The target was the NIF system FeS cluster assembly NifU C-terminal domain-containing protein.

Target sequence: MNAPASSRTSSHDARAQRLERIREVVDARVRPDLNADGGDVEVVGIDEDDIVQIRLLGACQGCVSSVHTTTMLVEKAVKAEVPEVRFLEAIP

Starting nanobody, numbered sequentially along the chain: QLQLVESGGGLVQAGGSLRLSCTASGSTAVMGWFRQGPGKEREFVAVITVDDGYTYYVDSVKGRFTISRDNAKNTLYLQMNSLKSEDTAVYYCAASRRLYTGFSYWGKGTRVTVSS

Backbone model:
């Protein structure tokens, strides 16, 4: 079922739709890797600047540098499908 | 388990070049270089994904350092050009068998000293 075109273009609705697409990408591409290693990921939200907050669960193995590298690779995967995303940041 | 062995460190004058190597004993999905300078925390330098060759660098080395891999030799490289004294560090090879899980395997490091 499709919403009418006029109801789809508010900035709030567009961000909600981007967030849903981001969660789909993460669920399909990223979560399986993390689950295989006993970790997980949460897509927390997207803000007004199109910056996406994620939380890596059980996955902080070794150091902050690994969190940084993982976040950047997730960002690459997300931007390939949702180019409106400015960047991702990992939060505690 | 997966072993990583670095080589190629040494003493070099500022402005010079050096190439680091890291041989992995098994398959990897992502490999990278980190470094730890005197009195500093270990920091990210560069990463490469094995399947598609995507690379990313910390801003301070962009345009000077190049990460690459030789798949036949299972060997990671870091070509370091235009070296500066602030590049002085122990350089560590890192790897993971999975793309998104962070680095679980680390080499013992190879020392790079850049003299002014």
């Amino acid at each position: 079922m499709n919403a009418p075109a006029s109801s789809r273009t508010s900035s709030h609705d567009a961000r909600a739709q981007r967030l849903e697409r981001i969660r789909e990408v993460v669920d399909a591409r990223v979560r399986p890797d993390l689950n295989a290693d006993g970790g997980d990921v949460e897509v927390v939200g997207i803000d007004e600047d199109d910056i996406v907050q994620i939380r890596l669960l059980g996955a902080c193995q070794g150091c902050v540098s690994s969190v940084h590298t993982t976040t950047m690779l997730v960002e690459k995967a997300v931007k390939a499908e949702v180019p409106e995303v400015r960047f991702l940041e990992a939060i505690p | 388990q997966l072993q990583l062995v670095e080589s190629g460190g040494g003493l070099v004058q500022a402005g010079g070049s050096l190439r680091l190597s890291c041989t992995a004993s098994g398959s990897t999905a992502v490999m990278g270089w980190f470094r730890q300078g005197p009195g500093k925390e270990r920091e990210f330098v560069a990463v490469i994904t094995v399947d598609d060759g995507y690379t990313y660098y910390v801003d301070s080395v962009k345009g000077r350092f190049t990460i690459s891999r030789d798949n036949a030799k299972n060997t990671l490289y870091l070509q370091m050009n235009s070296l500066k004294s602030e590049d002085t560090a122990v350089y560590y090879c890192a790897a993971s068998r999975r793309l998104y899980t962070g680095f679980s395997y680390w080499g013992k490091g190879t020392r790079v000293t850049v003299s002014s």

All structures and binding effects here were computed rather than measured, and may not hold in reality.

The first variant, G102S, weakened the modelled interaction. The glycine backbone had hydrogen-bonded to target T70, whereas serine only grazed target C60, S66 and T70. Binder Y100 also lost its backbone bond to T70, so serine seemed to disturb the loop without adding useful packing. The starting design remained the baseline.

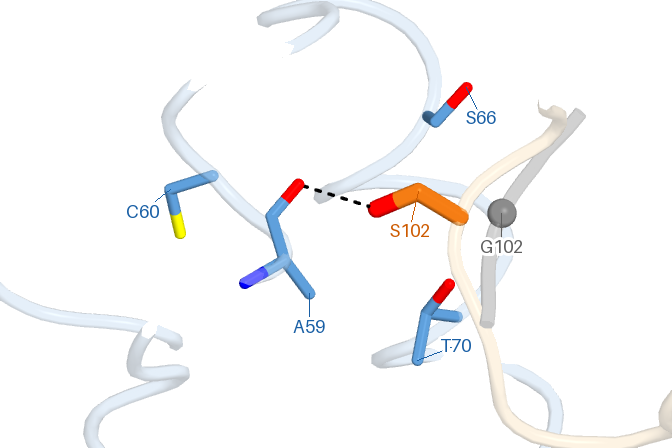
G102S beside target C60, S66 and T70, with the old side chain gray, the new one orange and target residues blue. In every panel, a dashed line is a polar contact in that particular model; a bond that most other predictions lack is treated as absent in the text.

With V47K and Y100F, the nanobody was expected to be a much weaker binder. V47 had rested on target T69, and Y100 had nestled among target V30, D33, L73 and V74. The variant could not be placed reliably, leaving it unclear whether the added charge or the missing hydroxyl mattered more.

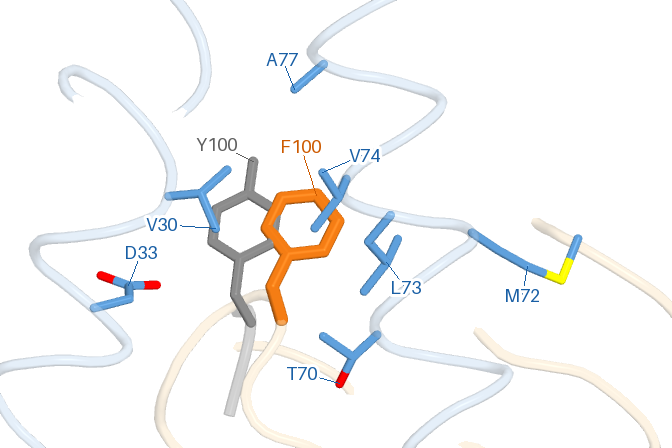
Y100F, overlaid on the baseline pose, with target V30, D33, L73 and V74.

Pairing T49V with Y54L made the modelled interaction weaker. Binder residue 49 only skimmed target L73 either way. Y54 had lain against target L73 and K76, but leucine kept only K76, suggesting that the broad ring covered this helix better.

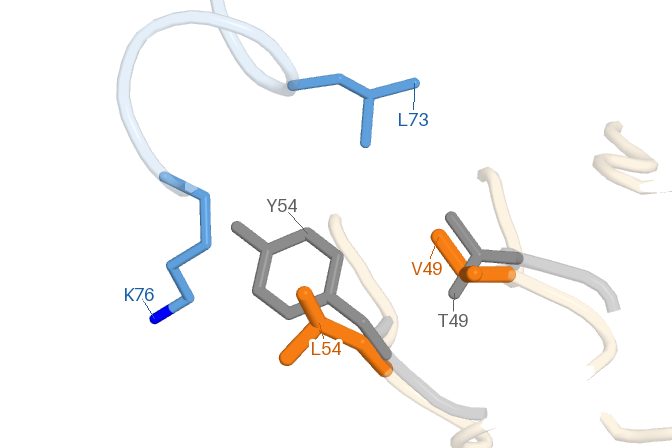
T49V and Y54L near target L73 and K76.

G102L and S104F together strengthened the modelled interaction and became the baseline. Leucine reached target L56, C60 and V67, and its backbone bonded to target S66 in place of T70. Phenylalanine covered target S66 and T69, where serine had lacked a steady partner. Binder R98 also gained a salt bridge to target D37, although T101 lost packing and Y100 its bond to target T70. Both replacements plausibly buried more nonpolar surface, so neither could take sole credit.

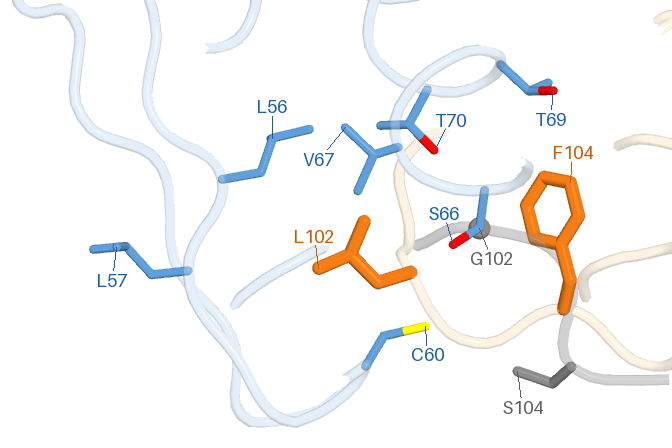
G102L and S104F with target L56, C60, S66, V67 and T69.

The variant carrying V47N and R98N was expected to bind far more weakly. V47 had only brushed target T69, while R98 had lain along target D33 and A36 and paired with D37. Removing a positive charge from that acidic patch was a plausible cost, but no dependable pose emerged to support this.

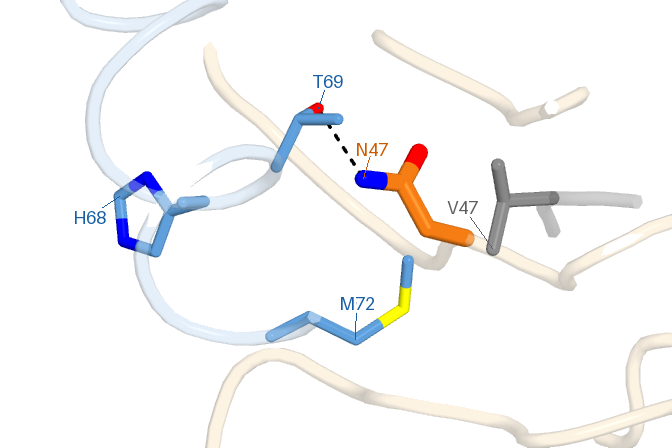
V47N near target H68, T69 and M72.

L102I alone made the modelled interaction much weaker. Isoleucine met target C60 and S66 but gave up leucine's packing against L56 and V67 and its backbone bond to S66. Since the isomers are similarly hydrophobic, shape was the likely cause, with branching next to the backbone fitting poorly here.

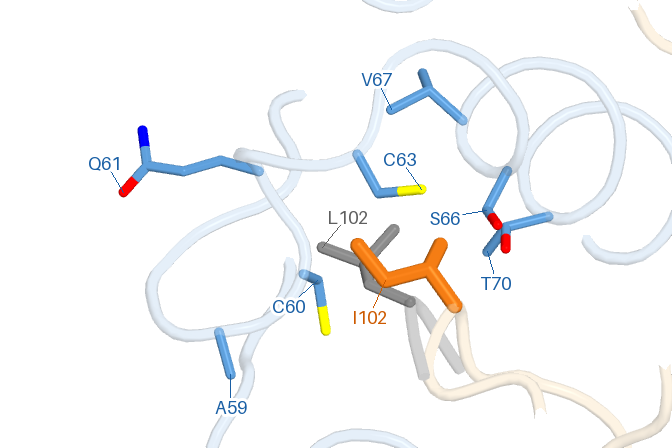
L102I among target C60, S66 and V67.

After F103L, the modelled interaction grew stronger, and the replacement was carried forward. In the baseline, phenylalanine had made only glancing contact with target D37 and A59; leucine settled against both and against C60. The smaller, more flexible side chain apparently fitted where the rigid ring could not.

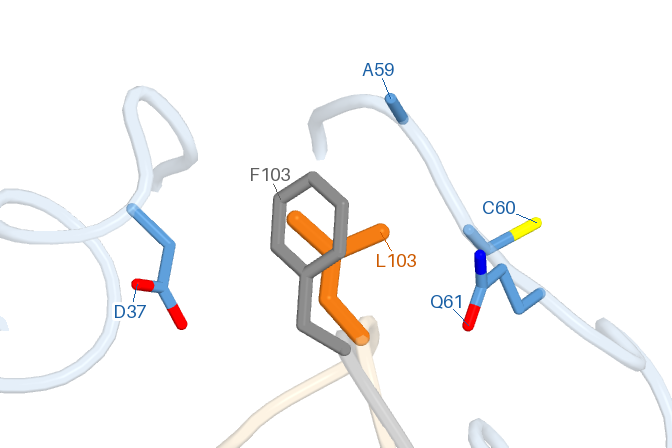
F103L beside target D37, A59 and C60.

L102P was expected to give a weaker binder. Proline kept the backbone bond to target S66 but lay against D37, A59 and C60, abandoning L56, V67 and a main-chain bond with Q61. Its binder neighbours T101 and L103 both lost their hold on target D37, as though the constrained backbone had reshaped the loop.

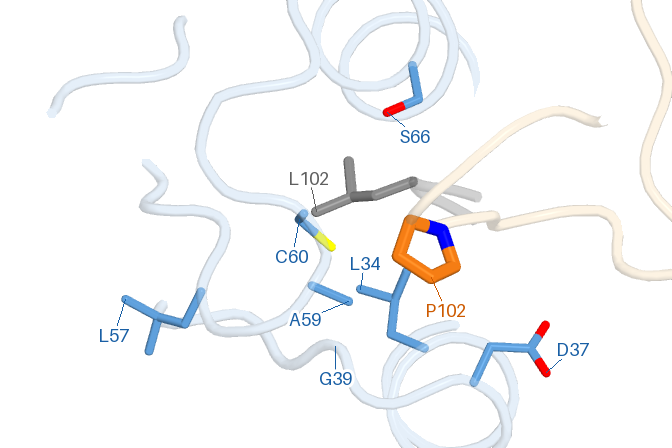
L102P with target D37, A59, C60 and S66.

Combining Y54S and F104S weakened the modelled interaction. S54 hydrogen-bonded to target K76, in place of the ring's packing against L73 and K76, while S104 lost the contacts with target S66 and T69. Binder L102 and L103 also shed contacts. A new polar bond and some packing gained elsewhere seemed insufficient to replace the rings.

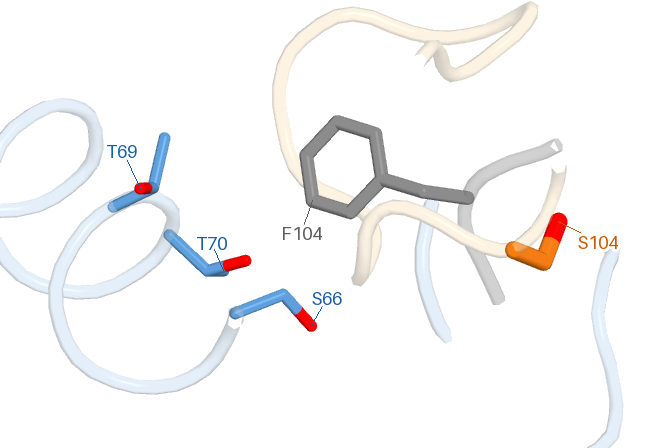
F104S near target S66, T69 and T70.

T101H with F104S left the modelled interaction far weaker. Histidine preserved threonine's bonds to target D37 and T70 and added packing against L34 and D37. However, S104 again let go of target S66 and T69, binder R98 lost its salt bridge, and L102 slipped from target L56. The bulkier histidine may have displaced its neighbours, but its effect was not isolated.

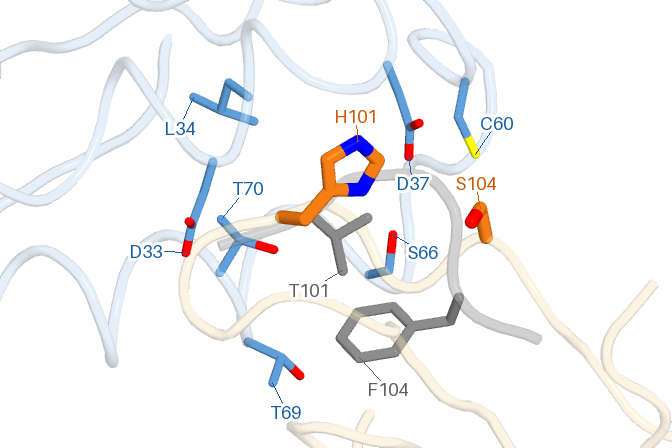
T101H and F104S with target L34, D37, S66, T69 and T70.

The L102F variant was expected to be a weaker binder. Its ring retained target L56 and spread over L34, L57, G58 and A59, but left C60, V67 and the main-chain bond with Q61. Where the side chain sat seemed to matter more than how widely it reached.

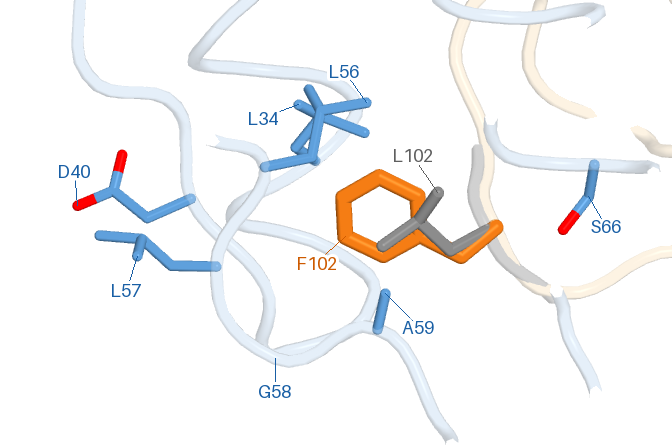
L102F among target L34, L56, L57, G58 and A59.

Y54D together with L102F also weakened the modelled interaction. Aspartate exchanged tyrosine's packing against target L73 and K76 for a salt bridge to K76, while F102 again shifted away from target C60 and V67. The complementary charge did not rescue the phenylalanine variant, though its own worth remained uncertain.

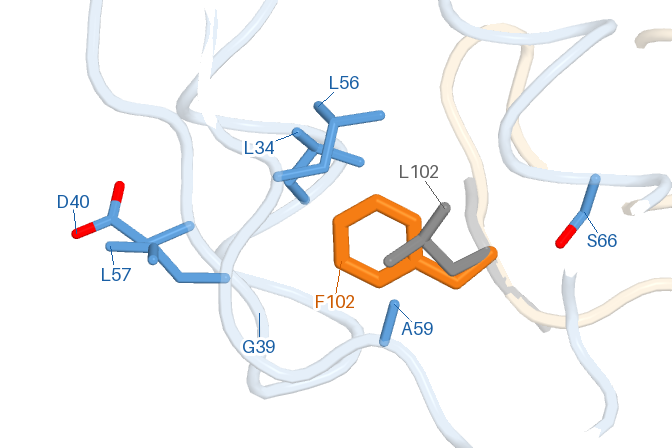
L102F with target L34, G39, L56, L57 and A59.

With Y56W and F104A, the modelled interaction became much weaker. Tryptophan extended tyrosine's contact with target M72 to T69 and L73, but alanine gave up target S66 and T69 and scarcely reached C63. In the binder framework, F44 came away from target H68 and M72, and F34 moved from target S65 to S66. Either replacement could have altered how the nanobody sat on the helix.

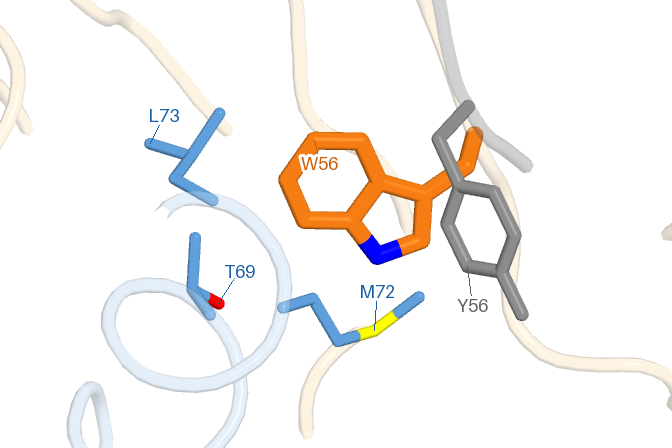
Y56W beside target T69, M72 and L73.

R98F and L102Y were expected to produce a far weaker binder. F98 lay against target D33, A36 and D37 but could not form arginine's salt bridge. Y102 hydrogen-bonded to the target backbone at L57, G58 and A59, while losing C60 and the bonds to Q61 and S66. The new bonds apparently could not offset the combined losses.

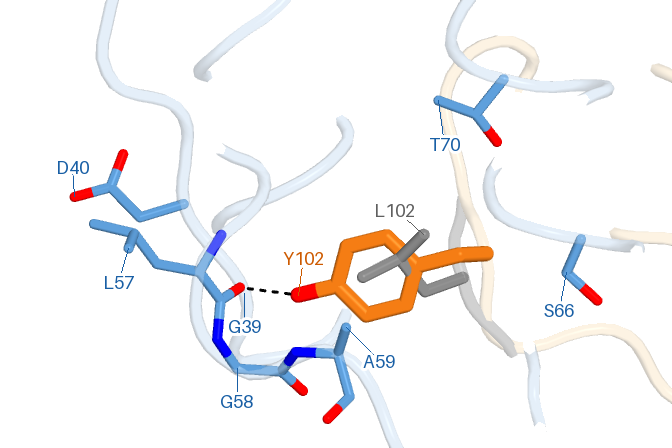
L102Y with target L57, G58, A59 and S66.

Y54F plus F104S gave a weaker modelled interaction. F54 kept target L73 and K76 and added M72, whereas S104 made only faint contacts, and binder F44 and L102 lost packing. Removal of the ring at 104 was the likelier cause, since every variant that removed it fared worse, although always alongside another replacement.

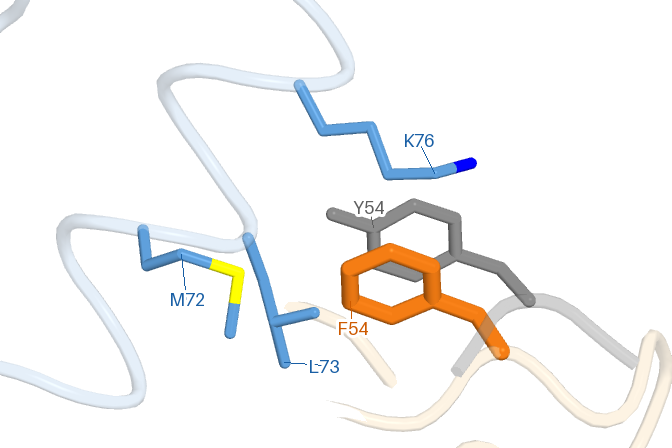
Y54F near target M72, L73 and K76.

Y56I and T101S made the modelled interaction stronger, and both were kept. Isoleucine held target M72 as tyrosine had, and serine retained the backbone bond to target T70 while dropping the bond to D37. Those local contacts did not explain the gain. Elsewhere, binder V30 and T49 met target L73 and F104 gained a main-chain bond with target Q61, although L103 left target A59. The smaller side chains may have let the interface resettle.

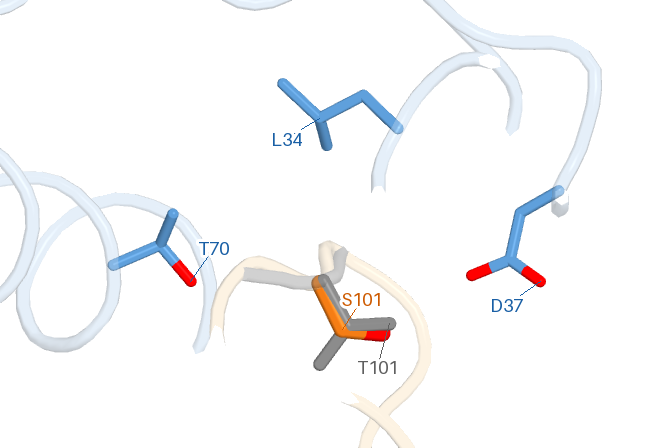
T101S beside target L34, D37 and T70.

This last variant was the best overall, carrying Y56I, T101S, G102L, F103L and S104F. Its interface was confidently predicted, and it was expected to be a much stronger binder than the starting nanobody.

Final sequence: QLQLVESGGGLVQAGGSLRLSCTASGSTAVMGWFRQGPGKEREFVAVITVDDGYTIYVDSVKGRFTISRDNAKNTLYLQMNSLKSEDTAVYYCAASRRLYSLLFYWGKGTRVTVSS

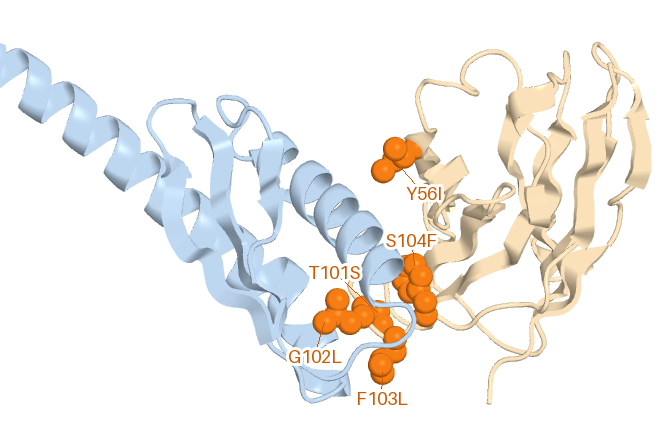
The final complex, with the target pale blue, the binder pale orange and side chains that differ from the start as orange spheres.

Against this target, the predictions favored an interface carried by binder residues 98 to 104. Leucine was preferred at 102, fitting against target L56, C60 and V67 while its backbone bonded to Q61 and S66. Leucine also outdid phenylalanine at 103, beside target D37 and C60. Paired replacements gave less direct support for phenylalanine at 104 over target S66 and T69, arginine at 98 opposite target D37, and tyrosine at 100 between the target helices. Around this loop, the best model had an aromatic residue at 54 and acidic D52 against target K76, with hydrophobic F44 and I56 against target M72. A small serine sufficed at 101.

The predictions disfavored isoleucine, proline or an aromatic ring in place of L102, along with combinations that shrank F104, removed the charge of R98 or made V47 polar or charged. Extra contacts elsewhere generally failed to compensate when the loop lost its close fit.